# Designing a nanobody against SdhE

The target was the FAD assembly factor SdhE from Sphingobium, possibly a single domain of the protein. The starting design was a 117-residue nanobody (VHH) that the model could not place on the target with confidence. All structures and outcomes described here were computed, and none was measured in an experiment.

Target sequence: MDQDQRLKRLEFRAWHRGTREADYLMGGFFDAHAPRWGEAEIAWFERLLEEDDVDIMAWAMDMQPVPQAFDGPLMQAMQVLDYVPLPGSPESRKH

Starting design: QVQLQESGGGLVQPGGSLRLSCAASGSTFGIIEMGWYRQAPGKQRELVAAILRKGPTDYADSVKGRFTISRDNAKNTVYLQMNSLKPEDTAVYYCTAFNLLGLVEYWGQGTQVTVSS

Structure prediction before any mutation:
């Protein structure tokens, strides 16, 4: 599967987690960051999305320690949460 | 439950400065955004400044360049440095805290800021 096909699959998986919170966190992160990804970042996110959403959300929201397997620059970027609709965020204010 | 305690309001002359503080206590785990709203008499509450846990900020256009929001995560405290104050900044300032997506909201009781000659 080439990278373009993998990215399309990742976009679908990230936006269809089954709750609004998980969709905006994982899908929003994908939309904001994936245009700059190469192989390592794509593979990291493919592995992340195999984990349970409860665990992913807890790591991204800094509510549980991040496993060594996912610790790094992408998790740090995910933890910023500036891509999620919040009352004071640019995304909330666009509408 | 989360409690927000504001301090630092008061009376100041035009061109002066004030620093507001807001300490969050209680079950603060899960709060993603803290910030400040203000309400002048006869007007709607409006966003002044917001800050995320990791640092990104947003400001109302009317205060950009004059106000600076900052955050001390170890103390669960947010600050608003207000410089070059104008009479139109006169309002009750409310500290705010929100969880992911803003589904849970916490508001302080407010602190009065009055900018007058």
């Amino acid at each position: 599967m080439d990278q373009d096909q993998r990215l399309k699959r990742l976009e679908f998986r990230a936006w269809h987690r089954g709750t609004r919170e998980a969709d905006y966190l994982m899908g929003g992160f994908f939309d904001a960051h994936a245009p700059r990804w190469g192989e390592a970042e794509i593979a990291w996110f493919e592995r992340l999305l195999e984990e349970d959403d409860v665990d992913i959300m807890a790591w991204a929201m800094d509510m549980q320690p991040v496993p060594q397997a996912f610790d790094g620059p992408l998790m740090q970027a995910m933890q910023v949460l500036d891509y999620v609709p919040l009352p004071g965020s640019p995304e909330s204010r666009k509408h | 439950q989360v409690q927000l305690q504001e301090s630092g309001g008061g009376l100041v002359q035009p061109g002066g400065s004030l620093r507001l503080s807001c300490a969050a206590s209680g079950s603060t785990f899960g709060i993603i955004e803290m910030g400040w709203y203000r309400q002048a008499p006869g007007k709607q509450r409006e966003l002044v400044a917001a800050i995320l846990r990791k640092g990104p900020t947003d400001y109302a256009d009317s205060v950009k360049g004059r106000f600076t929001i900052s955050r001390d995560n170890a103390k669960n405290t947010v600050y608003l440095q207000m410089n070059s104050l104008k009479p139109e900044d006169t309002a009750v300032y409310y500290c705010t805290a929100f969880n992911l997506l803003g589904l849970v909201e916490y508001w302080g009781q407010g602190t009065q800021v009055t900018v007058s000659s």

Residues are numbered sequentially along each chain, without an antibody numbering scheme. Substitutions always belong to the binder. Each mutant was built from and compared with the reference, meaning the best design up to that point.

## 1. E33L + L52R + N99R

This mutant scored above the starting design and became the reference. It had a confident pose, in which L33 of CDR1 lay against the target's L86 and P87, a nonpolar stretch of loop that plausibly suited leucine better than charged glutamate. In CDR2, R52 rested on target L81 and D82 and hydrogen-bonded to the backbone of L81 and V84. R99 in CDR3 made no consistent contact. The gain could not be assigned to any one substitution.

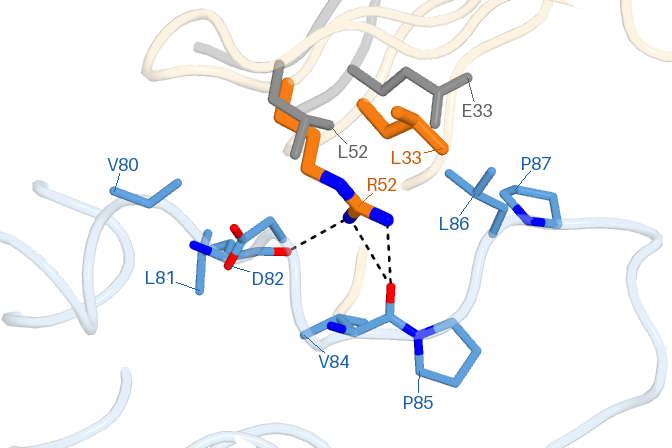
L52R and E33L near target L81, D82, V84, L86 and P87, with old side chains in gray, new ones in orange and target residues in blue. In every panel, a dashed line is a polar contact in that particular model; the text goes by what most predictions agree on, which may be fewer bonds.

## 2. R53L + L100F

The pair was predicted to be beneficial and was carried forward. In CDR3, L100 had touched target E21, L25, M57 and M61, all on helices. The larger F100 kept these and also reached Y24 and V84, as a broad ring might on a mostly hydrophobic patch.

In CDR2, R53L gave up a hydrogen bond to the backbone of target M61, leaving only a graze. Binder R52 also lost its packing with target L81, and binder P56 with target V80. Phenylalanine seemed the likelier source of the gain, though it was not tested alone.

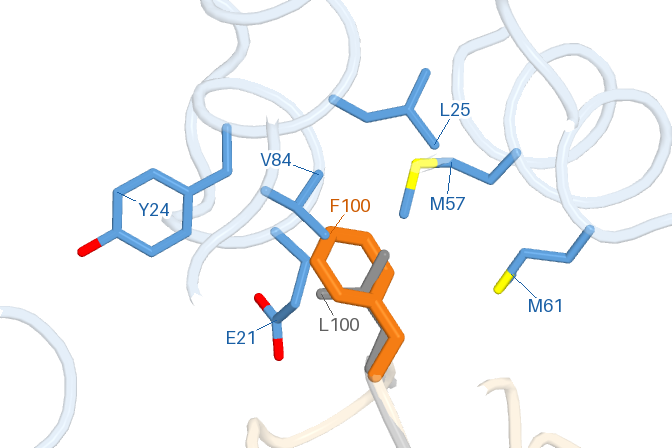
L100F among target E21, Y24, L25, M57, M61 and V84.

## 3. F29S + L53K

These substitutions were predicted to be neutral, so the reference stood. F29 in CDR1 had leaned on target M63, which the small serine only brushed. K53 restored the hydrogen bond to the backbone of target M61. Either both changes mattered little or they offset each other.

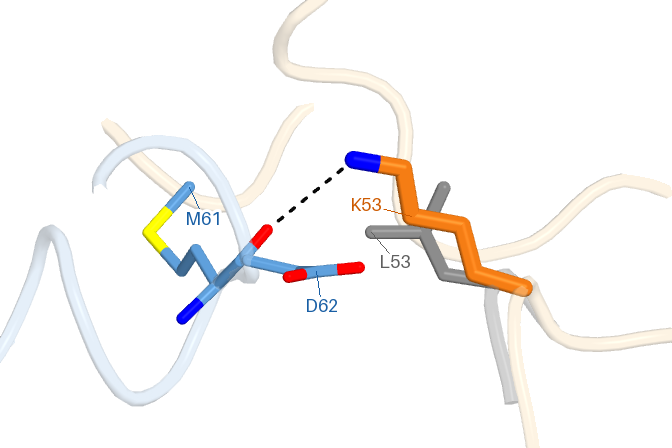
L53K beside target M61 and D62.

## 4. I32T + R52V

This mutant scored far below the reference and could not be placed reliably. I32 in CDR1 had bridged target M61 and L81, while R52 had lain against target D82. Threonine brought a hydroxyl to a hydrophobic contact, and valine had much less reach than arginine. Either could have been responsible.

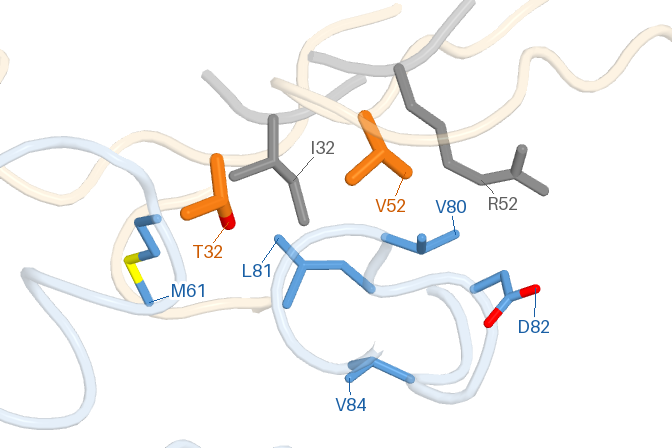
R52V and I32T near target M61, V80, L81, D82 and V84.

## 5. R52H

On its own, R52H was predicted to be deleterious. Histidine still met target D82, but binder K54 lost a hydrogen bond to target Q79. New contacts appeared, from binder K54 and P56 to target V80 and from binder L101 to target M63, yet the design fared worse. These small rearrangements did not clearly explain why.

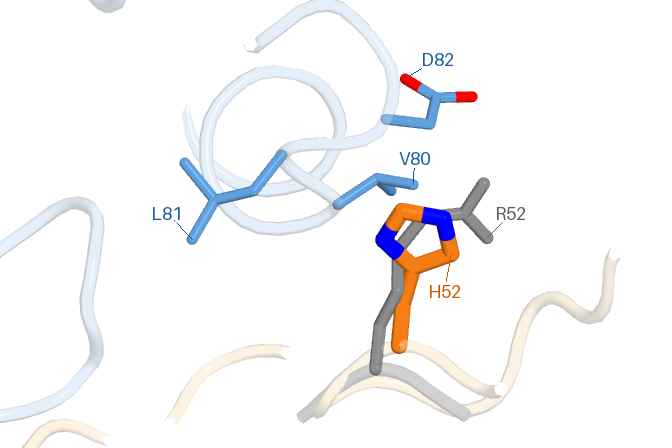
R52H beside target V80, L81 and D82.

## 6. G55S + L101A + E105R

The combination was predicted to be strongly deleterious, and no dependable pose remained. G55 in CDR2 had only skimmed target V80. In CDR3, L101 had covered target M61, and E105 had touched target P87 and hydrogen-bonded to the backbone of G88. Trimming a hydrophobic side chain, reversing a charge and removing a flexible glycine were all plausible causes.

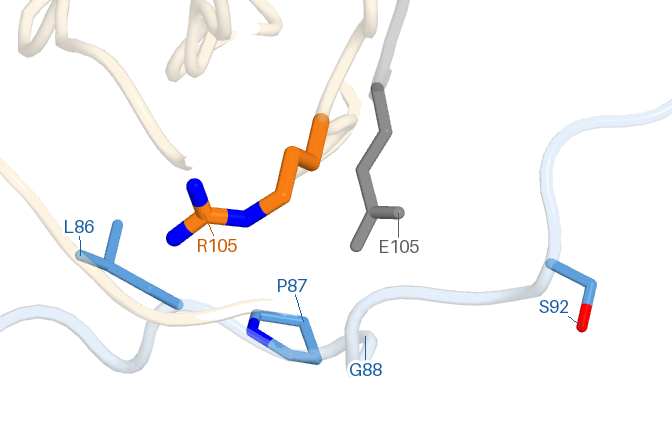
E105R near target L86, P87, G88 and S92.

## 7. F100H + L103W

This mutant scored level with the reference and was not kept. H100 lost target Y24 and M57 but retained the other neighbours of phenylalanine and hydrogen-bonded to the backbone of E21. Further along CDR3, L103 had rested on target R20, E21 and Y24. Tryptophan extended that footprint to P85 and S92, with a hydrogen bond to the S92 backbone, and binder L101 gained target M63. Gains at one position may have masked losses at the other.

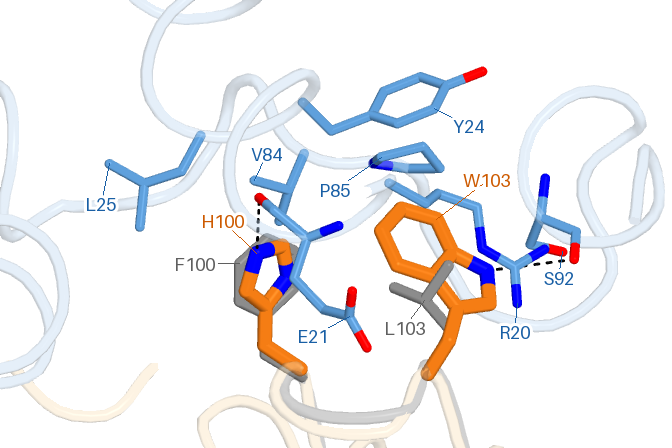
F100H and L103W among target R20, E21, Y24, L25, V84, P85 and S92.

## 8. R52L

R52L scored far above the reference and replaced it. Where arginine had packed only against target D82, leucine nestled against L81, D82 and L86. Binder F98 also gained target L86, while binder K54 lost its hydrogen bond to target Q79.

Despite the nearby aspartate, the site appeared to reward a well-fitting nonpolar side chain more than a positive charge. This substitution restored the starting residue, so the gain in mutant 1 may have come in spite of L52R.

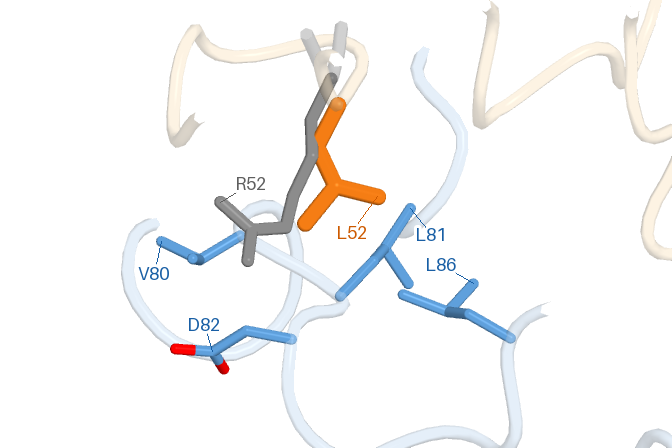
R52L beside target V80, L81, D82 and L86.

## 9. F29H + L52K + G102R

Together these were predicted to be strongly deleterious, leaving the binding mode uncertain. F29 had been only in glancing contact with target M63. L52K put a charge back beside target L81 and L86. G102R added a long side chain where CDR3 came close enough for its backbone to hydrogen-bond to target E21. The latter two seemed the likelier causes.

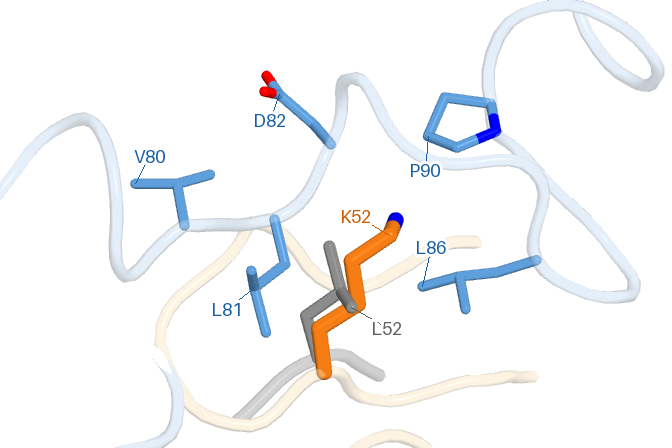
L52K near target V80, L81, D82, L86 and P90.

## 10. D58Y + F100L + E105D

This mutant fell far below the reference. In CDR2, D58 had just reached target P90, whereas Y58 settled on target L86. L100 kept target L25, M61 and V84 but lost E21 and Y24, and the shorter D105 no longer held target P87.

Binder F98 lost target L86 and binder L53 lost target M61, although binder P56 and L101 picked up target V80 and E21, respectively. The result fitted a preference for a ring at position 100, but tyrosine might also have displaced F98.

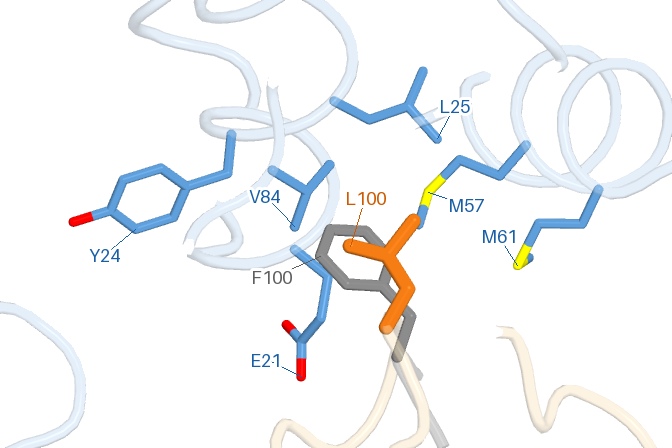
F100L among target E21, Y24, L25, M57, M61 and V84.

## 11. F29S + F98Y

The predicted effect was neutral, and the reference was retained. Serine grazed target M63 much as F29 had. In CDR3, Y98 preserved the contacts of phenylalanine with target L86 and P87, suggesting that the ring did the work and an added hydroxyl was tolerated.

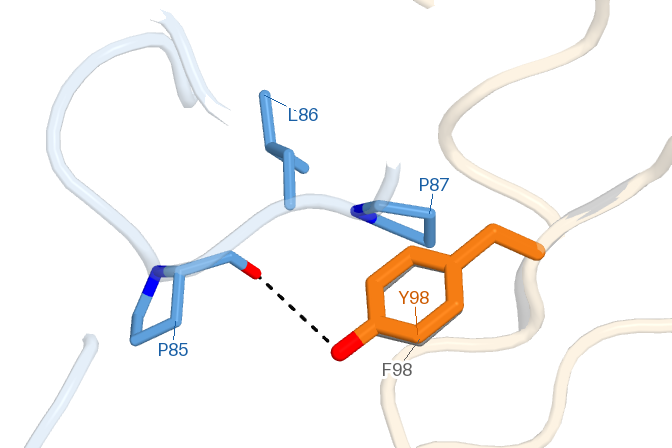
F98Y beside target P85, L86 and P87.

## 12. L33V

L33V alone was predicted to be strongly deleterious, and confidence in the pose vanished. L33 had pressed against target L86. Valine is also hydrophobic, but it is a carbon smaller and branches nearer the backbone. The contact therefore seemed to need the reach and shape of leucine as well as its nonpolar character.

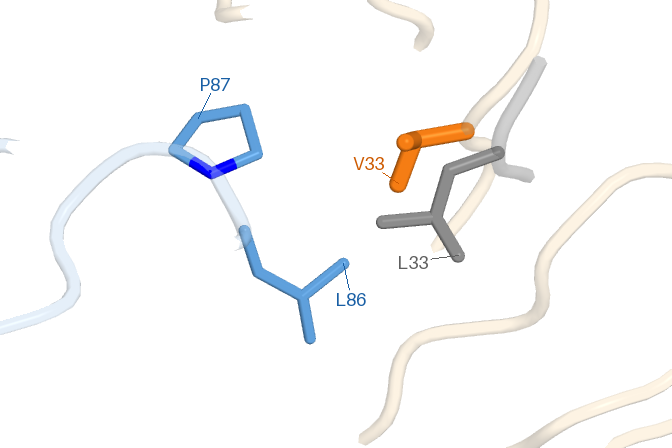
L33V beside target L86 and P87.

## 13. L52M + D58G

This pair scored far below the reference and yielded no convincing placement. Flexible, unbranched methionine may have fitted target L81, D82 and L86 less well than leucine. D58 had made little contact with target P90, but glycine there could have loosened CDR2. The two effects could not be separated.

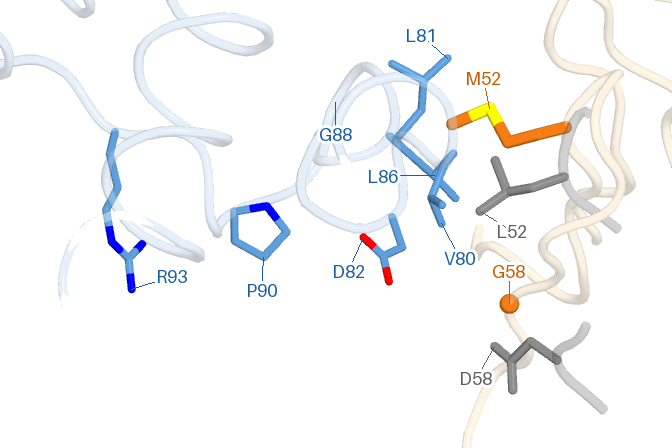
L52M and D58G near target L81, D82, L86, P90 and R93.

## 14. I32H + L53Q + F100W

The three were predicted to be strongly deleterious, and the nanobody shifted on the target. H32 kept target L81 but lost M61 and L86, and Q53 let go of M61. W100 left target E21, Y24, L25 and V84 and lay against M57, M61 and M63.

Binder L52 and F98 both lost target L86, and the hydrogen bond from binder G102 to target E21 broke. Framework residues moved in, with L47 and A50 meeting target L86 and Y37 hydrogen-bonding to the backbone of target P87. Tryptophan may have been too bulky for the original site, though the two polar replacements could also have driven the shift.

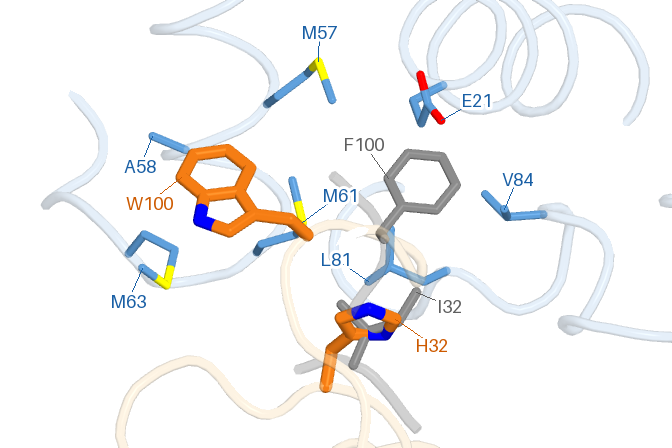
F100W and I32H near target E21, M57, M61, M63, L81 and V84.

## 15. F29I + D58N + L103Q

This mutant was predicted to be neutral and was not adopted. I29 sat more firmly on target M63, while N58 lost the faint contact with target P90. Q103 only brushed target R20, E21 and Y24, where leucine had lain against R20 and E21. All three positions appeared fairly forgiving.

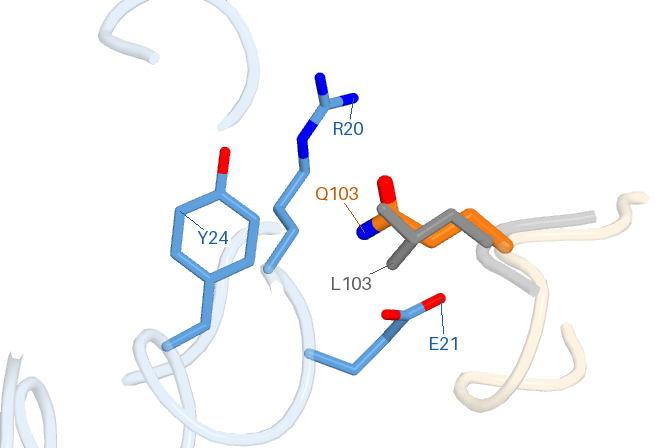
L103Q beside target R20, E21 and Y24.

## 16. F98N

With F98N, the design scored far below the reference and had no trustworthy pose. Small, polar asparagine replaced the ring that had covered target L86 and P87. Since tyrosine had been tolerated in mutant 11, this surface most likely needed a large, flat side chain.

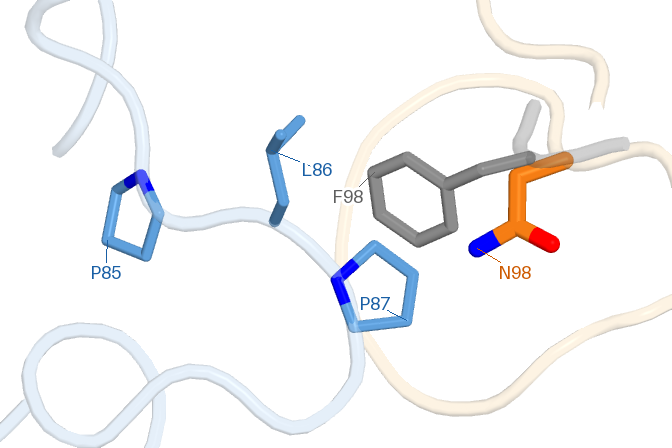
F98N beside target P85, L86 and P87.

## The final design

Mutant 8 was the best overall, scoring far above the start with a confidently predicted interface. It carried E33L + R53L + N99R + L100F, with position 52 back at leucine.

Final design: QVQLQESGGGLVQPGGSLRLSCAASGSTFGIILMGWYRQAPGKQRELVAAILLKGPTDYADSVKGRFTISRDNAKNTVYLQMNSLKPEDTAVYYCTAFRFLGLVEYWGQGTQVTVSS

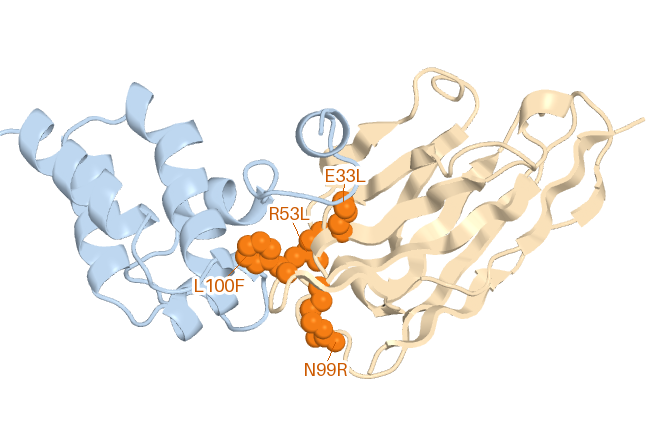
The final complex, with the target in pale blue, the binder in pale orange and side chains that differ from the start as orange spheres.

## What this target wants from a binder

The predictions favored hydrophobic coverage of two neighbouring surfaces. On the target loop from L81 to P87, binder I32, L33, L52 and F98 converged on L86. Single substitutions gave the firmest guidance here: leucine over valine at 33, leucine over arginine and histidine at 52, and an aromatic ring over asparagine at 98.

On the helical patch, the predictions favored phenylalanine at binder position 100, spanning target E21, Y24, L25 and M61 and reaching V84. Binder I32, L53 and L101 added nonpolar contacts with target M61, and the backbone of binder G102 hydrogen-bonded to target E21. Around the edge, binder K54 formed a salt bridge with target D62, binder Y37 hydrogen-bonded to the backbone of target G88, and binder E105 touched target P87. These contacts were not tested individually.

Binder positions 29 and 103 looked the most open to variation. The predictions argued against shortened or polar side chains facing target L86 and, less certainly, against polar residues at binder position 32, tryptophan at 100 and bulk at 102.